# Mutating a nanobody against the Src64B SH2 domain

The target is the SH2 domain of the *Drosophila melanogaster* tyrosine-protein kinase Src64B.

Target sequence: WFFENVLRKEADKLLLAEENPRGTFLVRPSEHNPNGYSLSVKDWEDGRGYHVKHYRIKPLDNGGYYIATNQTFPSLQALVMAYSKNALGLCHILSRPC

Starting nanobody, numbered sequentially: QVQLVESGGGLVQPGGSLRLSCAASGFTVSSYGMAWFRQAPGKEREGVSWLWAGDITPTYVDSVKDRFTISRHNANNTVYLQMNMLKPEDTAIYYCAALEDGWYNPFPDFFDYWGQGTQVTVSS

Modelled complex:
Amino acid sequence: WFFENVLRKEADKLLLAEENPRGTFLVRPSEHNPNGYSLSVKDWEDGRGYHVKHYRIKPLDNGGYYIATNQTFPSLQALVMAYSKNALGLCHILSRPC
Amino acid sequence: QVQLVESGGGLVQPGGSLRLSCAASGFTVSSYGMAWFRQAPGKEREGVSWLWAGDITPTYVDSVKDRFTISRHNANNTVYLQMNMLKPEDTAIYYCAALEDGWYNPFPDFFDYWGQGTQVTVSS
């Protein structure tokens, strides 16, 4: 699920492939924060159809990460595991790695 | 220069209604995710309503669902929050916030721009 050299536009293209169901996701480096990451998730909404939603992942000083200030994780792997079990404000659970 | 200016707050009795306005300058409200947050005394700022760039269907925190309506009015570059059936627990400073297109983080820490807030007090 980690795409080291993928930016937003390529992430959109990869995730929108027809074989990918809703909840297909990837994690990529942040374009604007060298210590940050982005979570990109394929979603579907009535009236809009398939599209990709992006979430900023902020780093903590102690080497952890978060998308929500009340839920922090020691690693990106821990973050992905947690959001694979419960969406907790994301558009969908992380159901399938791209 | 980006600016968000809230208005329409005030004192209202329980069961009453208010309409908040958020006038934006320096960007187009249709190109940003727009949201309302509120902060009650002694509490942390919480999300109330969100309308993401490109979305026509807003989302709401459960406690205001079916009572509050967020809307986007592109002609005057303004976002509104219609608040009906107001309760004392709705008492707070209400903030308008904006997030760049394509981002969907719902929490206050991730929003790029903020207004100064408008006070809403629900009391008999």

All structures and binding effects here are model predictions, so experiments might show something different.

## L99I, W103Y, D109E

What do three conservative CDR3 mutations do?

Prediction: The mutant ranks better and becomes the parent sequence. Like tryptophan, Y103 rests against target H54, Y55 and R56, but it adds hydrogen bonds to R28 and S38, a plausible source of the gain. E109 shifts a hydrogen bond from target Y66 to T69, I99 still grazes target R56, and binder E100 gains a salt bridge to target R8.

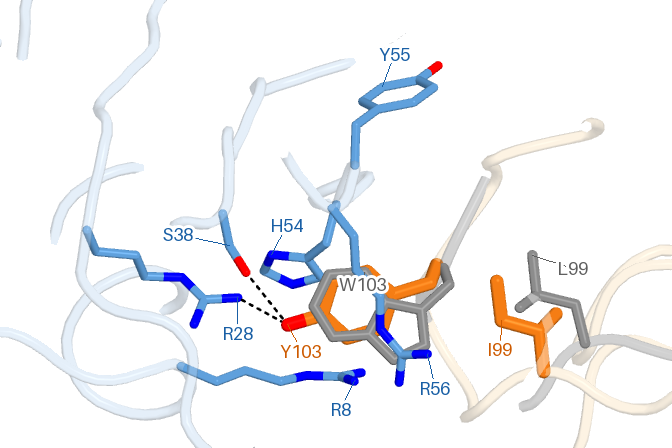
W103Y and L99I near target R28, S38 and R56, with old side chains gray, new ones orange and target residues blue. The close-ups each come from a single predicted structure, whose polar contacts are dashed; a bond that most other predictions lack is treated as absent in the text.

## D101V, G102L, F110V

How do branched hydrophobic side chains fare?

Prediction: Predicted affinity falls sharply, and no reliable pose emerges. In the parent sequence, D101 and G102 make backbone hydrogen bonds to target R8 and H54, while F110 lies against target R56, K58, Y66 and I67. Leucine may crowd the backbone pairing, and valine probably covers less surface than the ring.

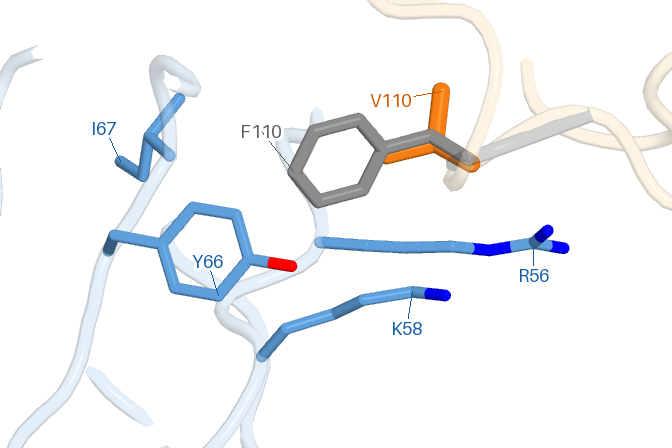
F110V laid onto the parent's pose, beside target R56, K58, Y66 and I67.

## D55S, N105G, F107H

What if CDR2 and CDR3 change together?

Prediction: The calculation strongly disfavors this mutant and cannot place it confidently. Glycine removes the N105 side chain, which touches target Y55 and hydrogen-bonds to the R56 backbone, and may loosen the loop. Also at stake are D55's salt bridge to target R48 and F107's contact with target A68.

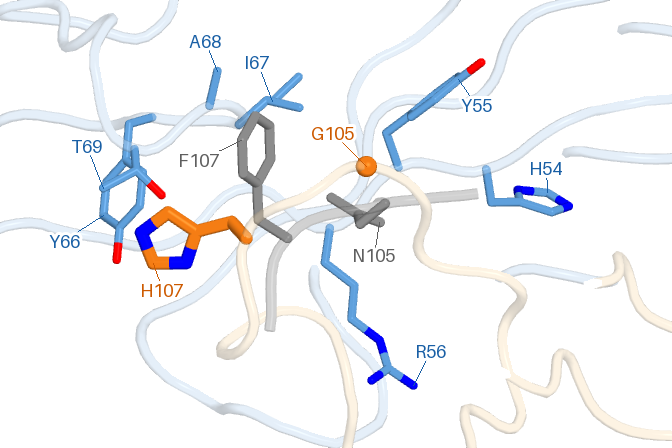
N105G and F107H laid onto the parent's pose, near target Y55, R56 and A68.

## I99F, Y103I, Y104M

What happens when one ring arrives and two leave?

Prediction: A much weaker binder is expected, with no dependable pose. Isoleucine cannot reproduce Y103's hydrogen bonds, and methionine lacks the Y104 ring and hydroxyl that meet target K53, Y55 and R48.

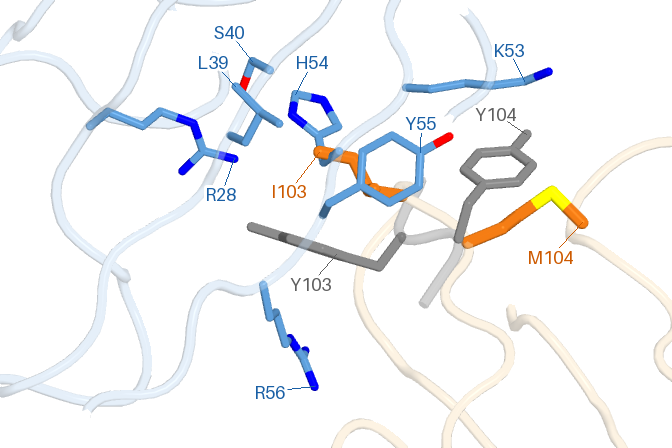
Y103I and Y104M laid onto the parent's pose, near target R28, K53 and Y55.

## D101P, G102R, Y103L

How does the loop respond to three consecutive mutations?

Prediction: It ranks far worse, and its placement is uncertain. Proline may distort the backbone that meets target R8, arginine brings bulk and positive charge near that same residue, and leucine lacks Y103's hydroxyl.

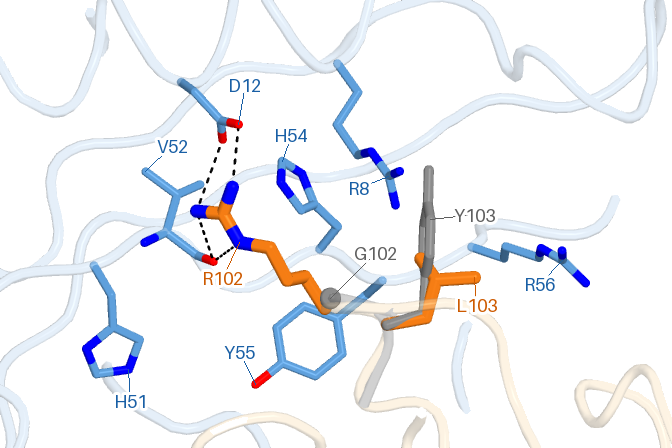
Y103L and G102R near target R8, H54 and R56.

## E100V, Y103V, D112G

What follows from replacing two acids and a tyrosine?

Prediction: Computed affinity drops steeply. Salt bridges from E100 to target R8 and R56, and from D112 to R56, disappear, while V103 touches only R56. Binder E109 and F110 also lose hydrogen bonds, suggesting that the disturbance spreads along the loop.

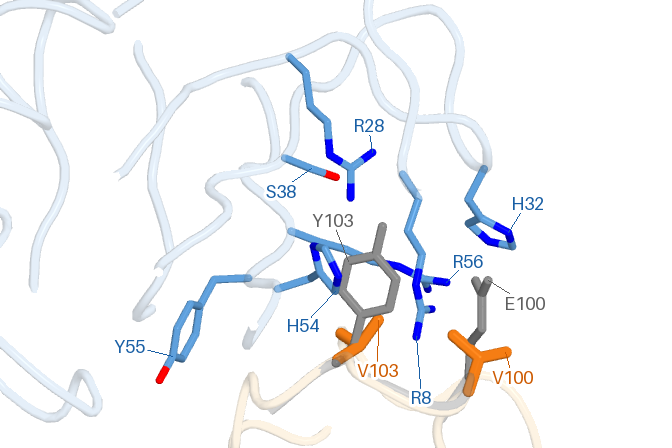
Y103V and E100V near target R8, R28 and R56.

## G102T, Y103D, F107D

Do extra acids suit this basic surface?

Prediction: The mutant is heavily disfavored. D103 forms salt bridges with target R8 and R56, and T102 and D107 hydrogen-bond to target R8 and T69, respectively. However, E100's salt bridges, Y103's hydrogen bonds and G102's backbone pairing vanish. The new contacts apparently displace more useful ones.

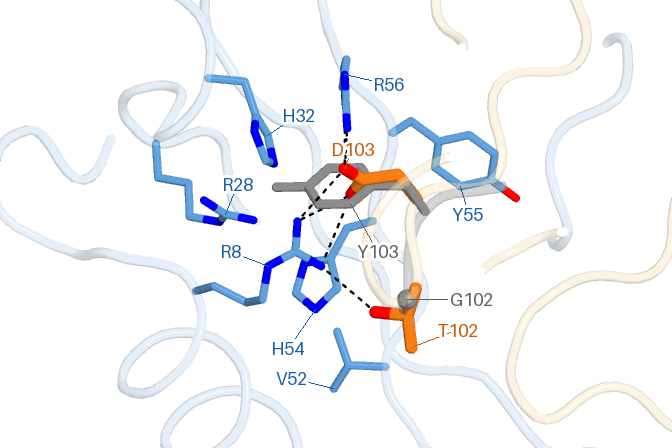
Y103D and G102T near target R8, H54 and R56.

## Y104Q, E109Y, F110W

What does redistributing the aromatic residues do?

Prediction: The ranking is far worse, without a trustworthy pose. Glutamine gives up Y104's ring contact with target K53 and Y55, while two enlarged side chains may crowd the patch around target Y66.

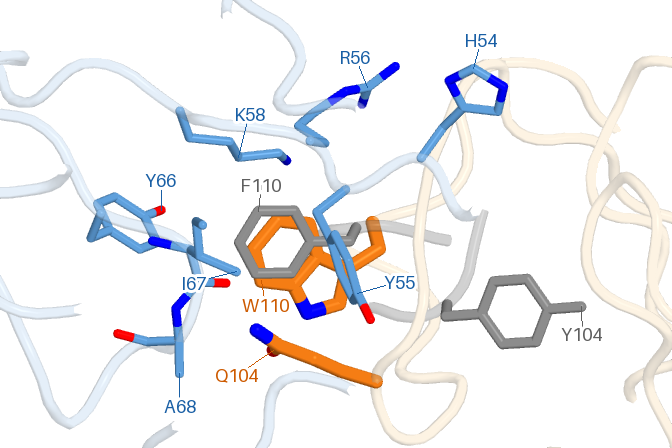
F110W and Y104Q near target Y55, K58 and Y66.

## D55L, Y103F, F110Y

What if one ring loses a hydroxyl, another gains one, and CDR2 takes a leucine?

Prediction: Modelled affinity falls a long way. F103 retains the ring contacts but loses the hydrogen bonds to target R28 and S38. L55 trades its salt bridge for packing, Y110 adds hydrogen bonds to the target backbone at Y66 and I67, and E109 loses its bond to target T69. Y103's missing hydroxyl is a likely cause, though it is not tested alone.

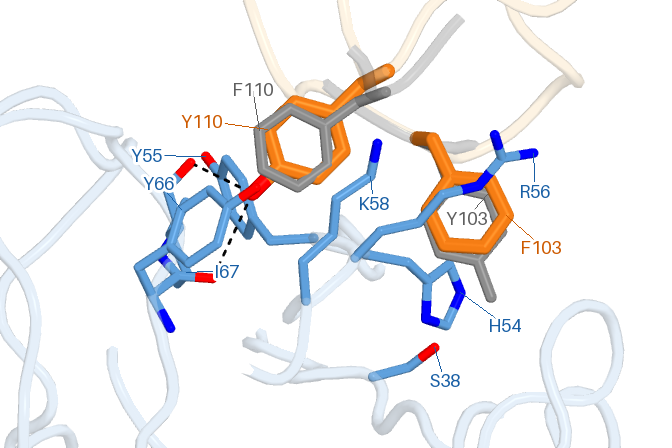
Y103F and F110Y near target S38, Y66 and I67.

## D55Q, E109D, F110R

How does a more positively charged mutant fare?

Prediction: It is expected to bind much more weakly, and its pose is unresolved. Arginine replaces a ring lying against target R56 and K58, where repulsion is plausible. Q55 also cannot keep the salt bridge to target R48.

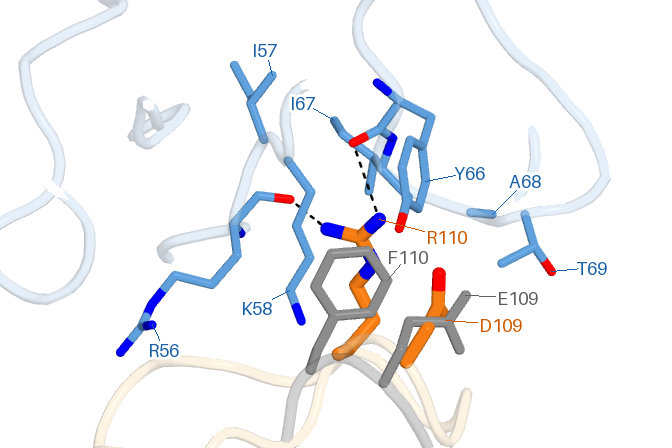
F110R and E109D near target R56, K58 and T69.

## A53Q, F107L, F110E

What about an acid at 110, alongside glutamine and leucine?

Prediction: This combination ranks far worse, with no convincing pose. A53 only brushes target R48 and F107 touches just A68, so losing F110's broad packing seems the likeliest cost, despite glutamate's complementary charge.

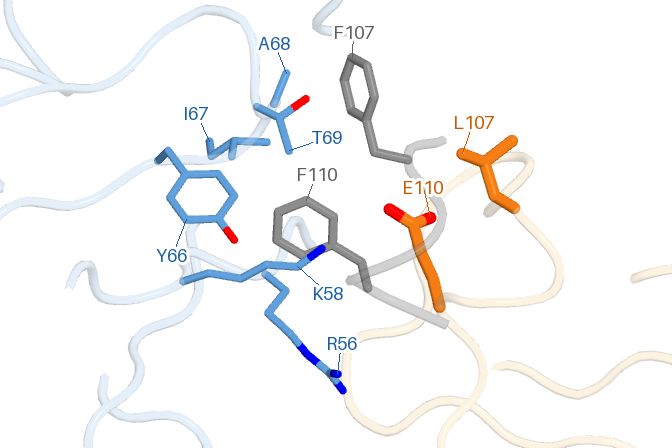
F110E and F107L near target R56, K58 and A68.

## A53E, Y104F, F110K

What comes of two new charges and one less hydroxyl?

Prediction: Predicted affinity plunges, leaving the pose uncertain. F104 cannot make tyrosine's side-chain hydrogen bond to target R48, and K110 would put positive charge beside target R56 and K58. Either could contribute.

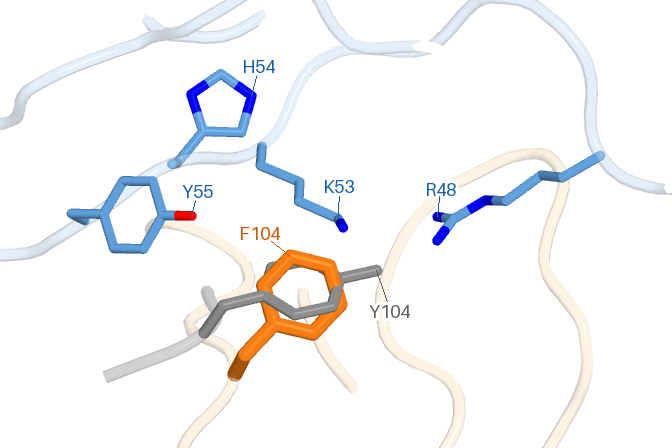
Y104F near target R48, K53 and Y55.

## I99D, N105F, F107M

How do aspartate, phenylalanine and methionine fit these CDR3 positions?

Prediction: They are strongly disfavored, and the calculation settles on no clear pose. Phenylalanine cannot replace N105's hydrogen bond to the target R56 backbone and may be too bulky there.

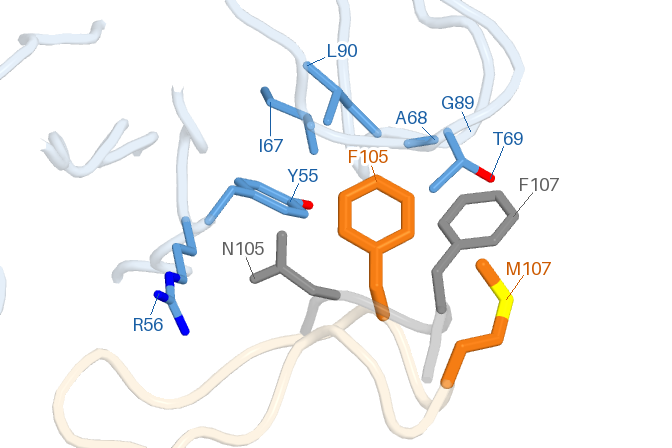
N105F and F107M near target Y55, R56 and A68.

## D55S, I56T, F107E

What do small polar CDR2 residues do alongside glutamate at 107?

Prediction: The ranking is essentially unchanged, and the parent sequence stays. E107 still touches target A68 and adds a hydrogen bond to the T69 backbone. S55 loses both the salt bridge to target R48 and the like-charge encounter with E45, while binder position 56 stays out of steady contact. Hydrogen bonds from Y103 to target S38 and E109 to target T69 also go, so gains and losses may cancel.

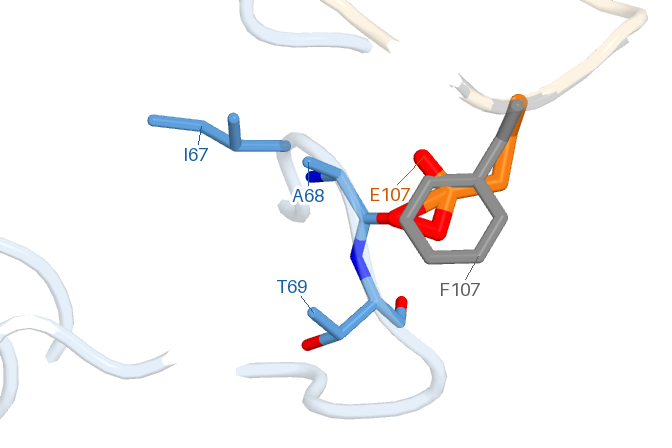
F107E beside target I67, A68 and T69.

## D101T, Y104L, N105R

What happens with mutations on both sides of binder Y103?

Prediction: The mutant ranks far worse and has no reliable placement. Leucine lacks Y104's ring and hydroxyl, and arginine may be too long to mimic N105 against the target R56 backbone.

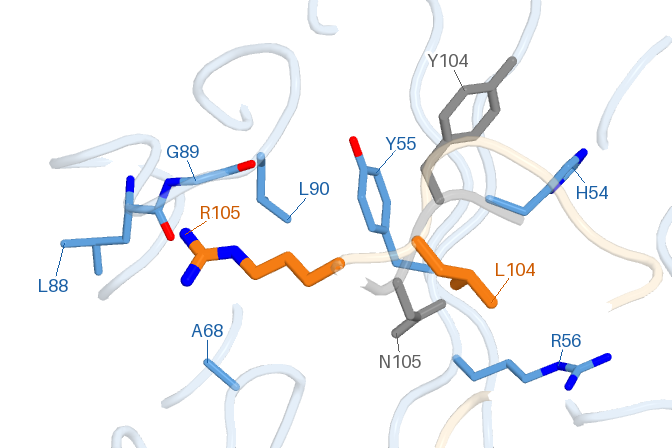
Y104L and N105R laid onto the parent's pose, near target H54, Y55 and R56.

## D55S, I56T, D101S

What do the small polar CDR2 residues do alongside serine at 101?

Prediction: Predicted affinity rises, and all three mutations are kept. S101 preserves the backbone hydrogen bond to target R8, while S55 and T56 make no lasting contact. Removing D55 may relieve repulsion from target E45, but it sacrifices the R48 salt bridge, so the contacts do not clearly explain the gain.

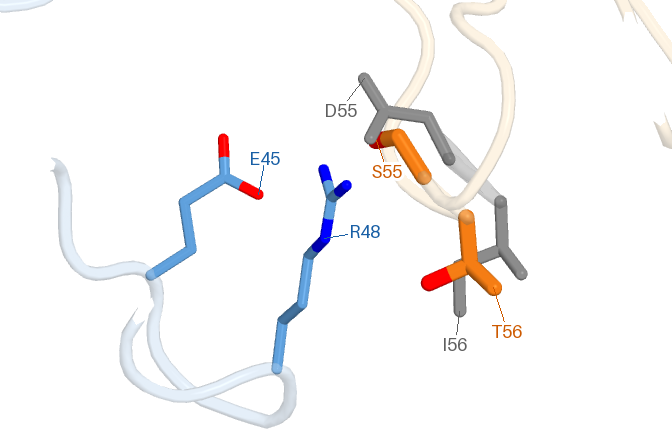
D55S and I56T near target E45 and R48.

## What this target wants from a binder

The best design carries D55S, I56T, L99I, D101S, W103Y and D109E. It ranks far above the start, with a confidently predicted interface.

Final sequence: QVQLVESGGGLVQPGGSLRLSCAASGFTVSSYGMAWFRQAPGKEREGVSWLWAGSTTPTYVDSVKDRFTISRHNANNTVYLQMNMLKPEDTAIYYCAAIESGYYNPFPEFFDYWGQGTQVTVSS

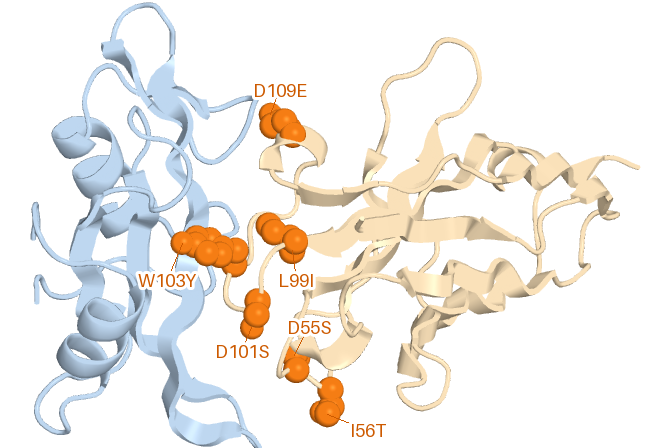
The final complex, with the target pale blue, the binder pale orange and the mutated side chains as orange spheres.

The predictions favor an interface carried by CDR3, although every mutant combines mutations, so individual roles are inferred. At its center, G102 and Y104 pair with the target backbone at H54. Y103 supplies both a ring for packing and a hydroxyl for target R28 and S38, while Y104 reaches target R48. Compact, polar N105 bonds to the target R56 backbone, and F110 covers the patch around target K58, Y66 and I67. Acids at 100 and 112 engage target R56, with E100 also reaching target R8 and H32.

Binder positions 55, 56, 99, 101, 107 and 109 accept at least some substitutions. The calculation disfavors every mutant that enlarges G102, replaces Y103, Y104, N105 or F110, or removes the acids at 100 and 112 together. Even on this basic surface, the predictions argue against trading the central aromatic rings for charges.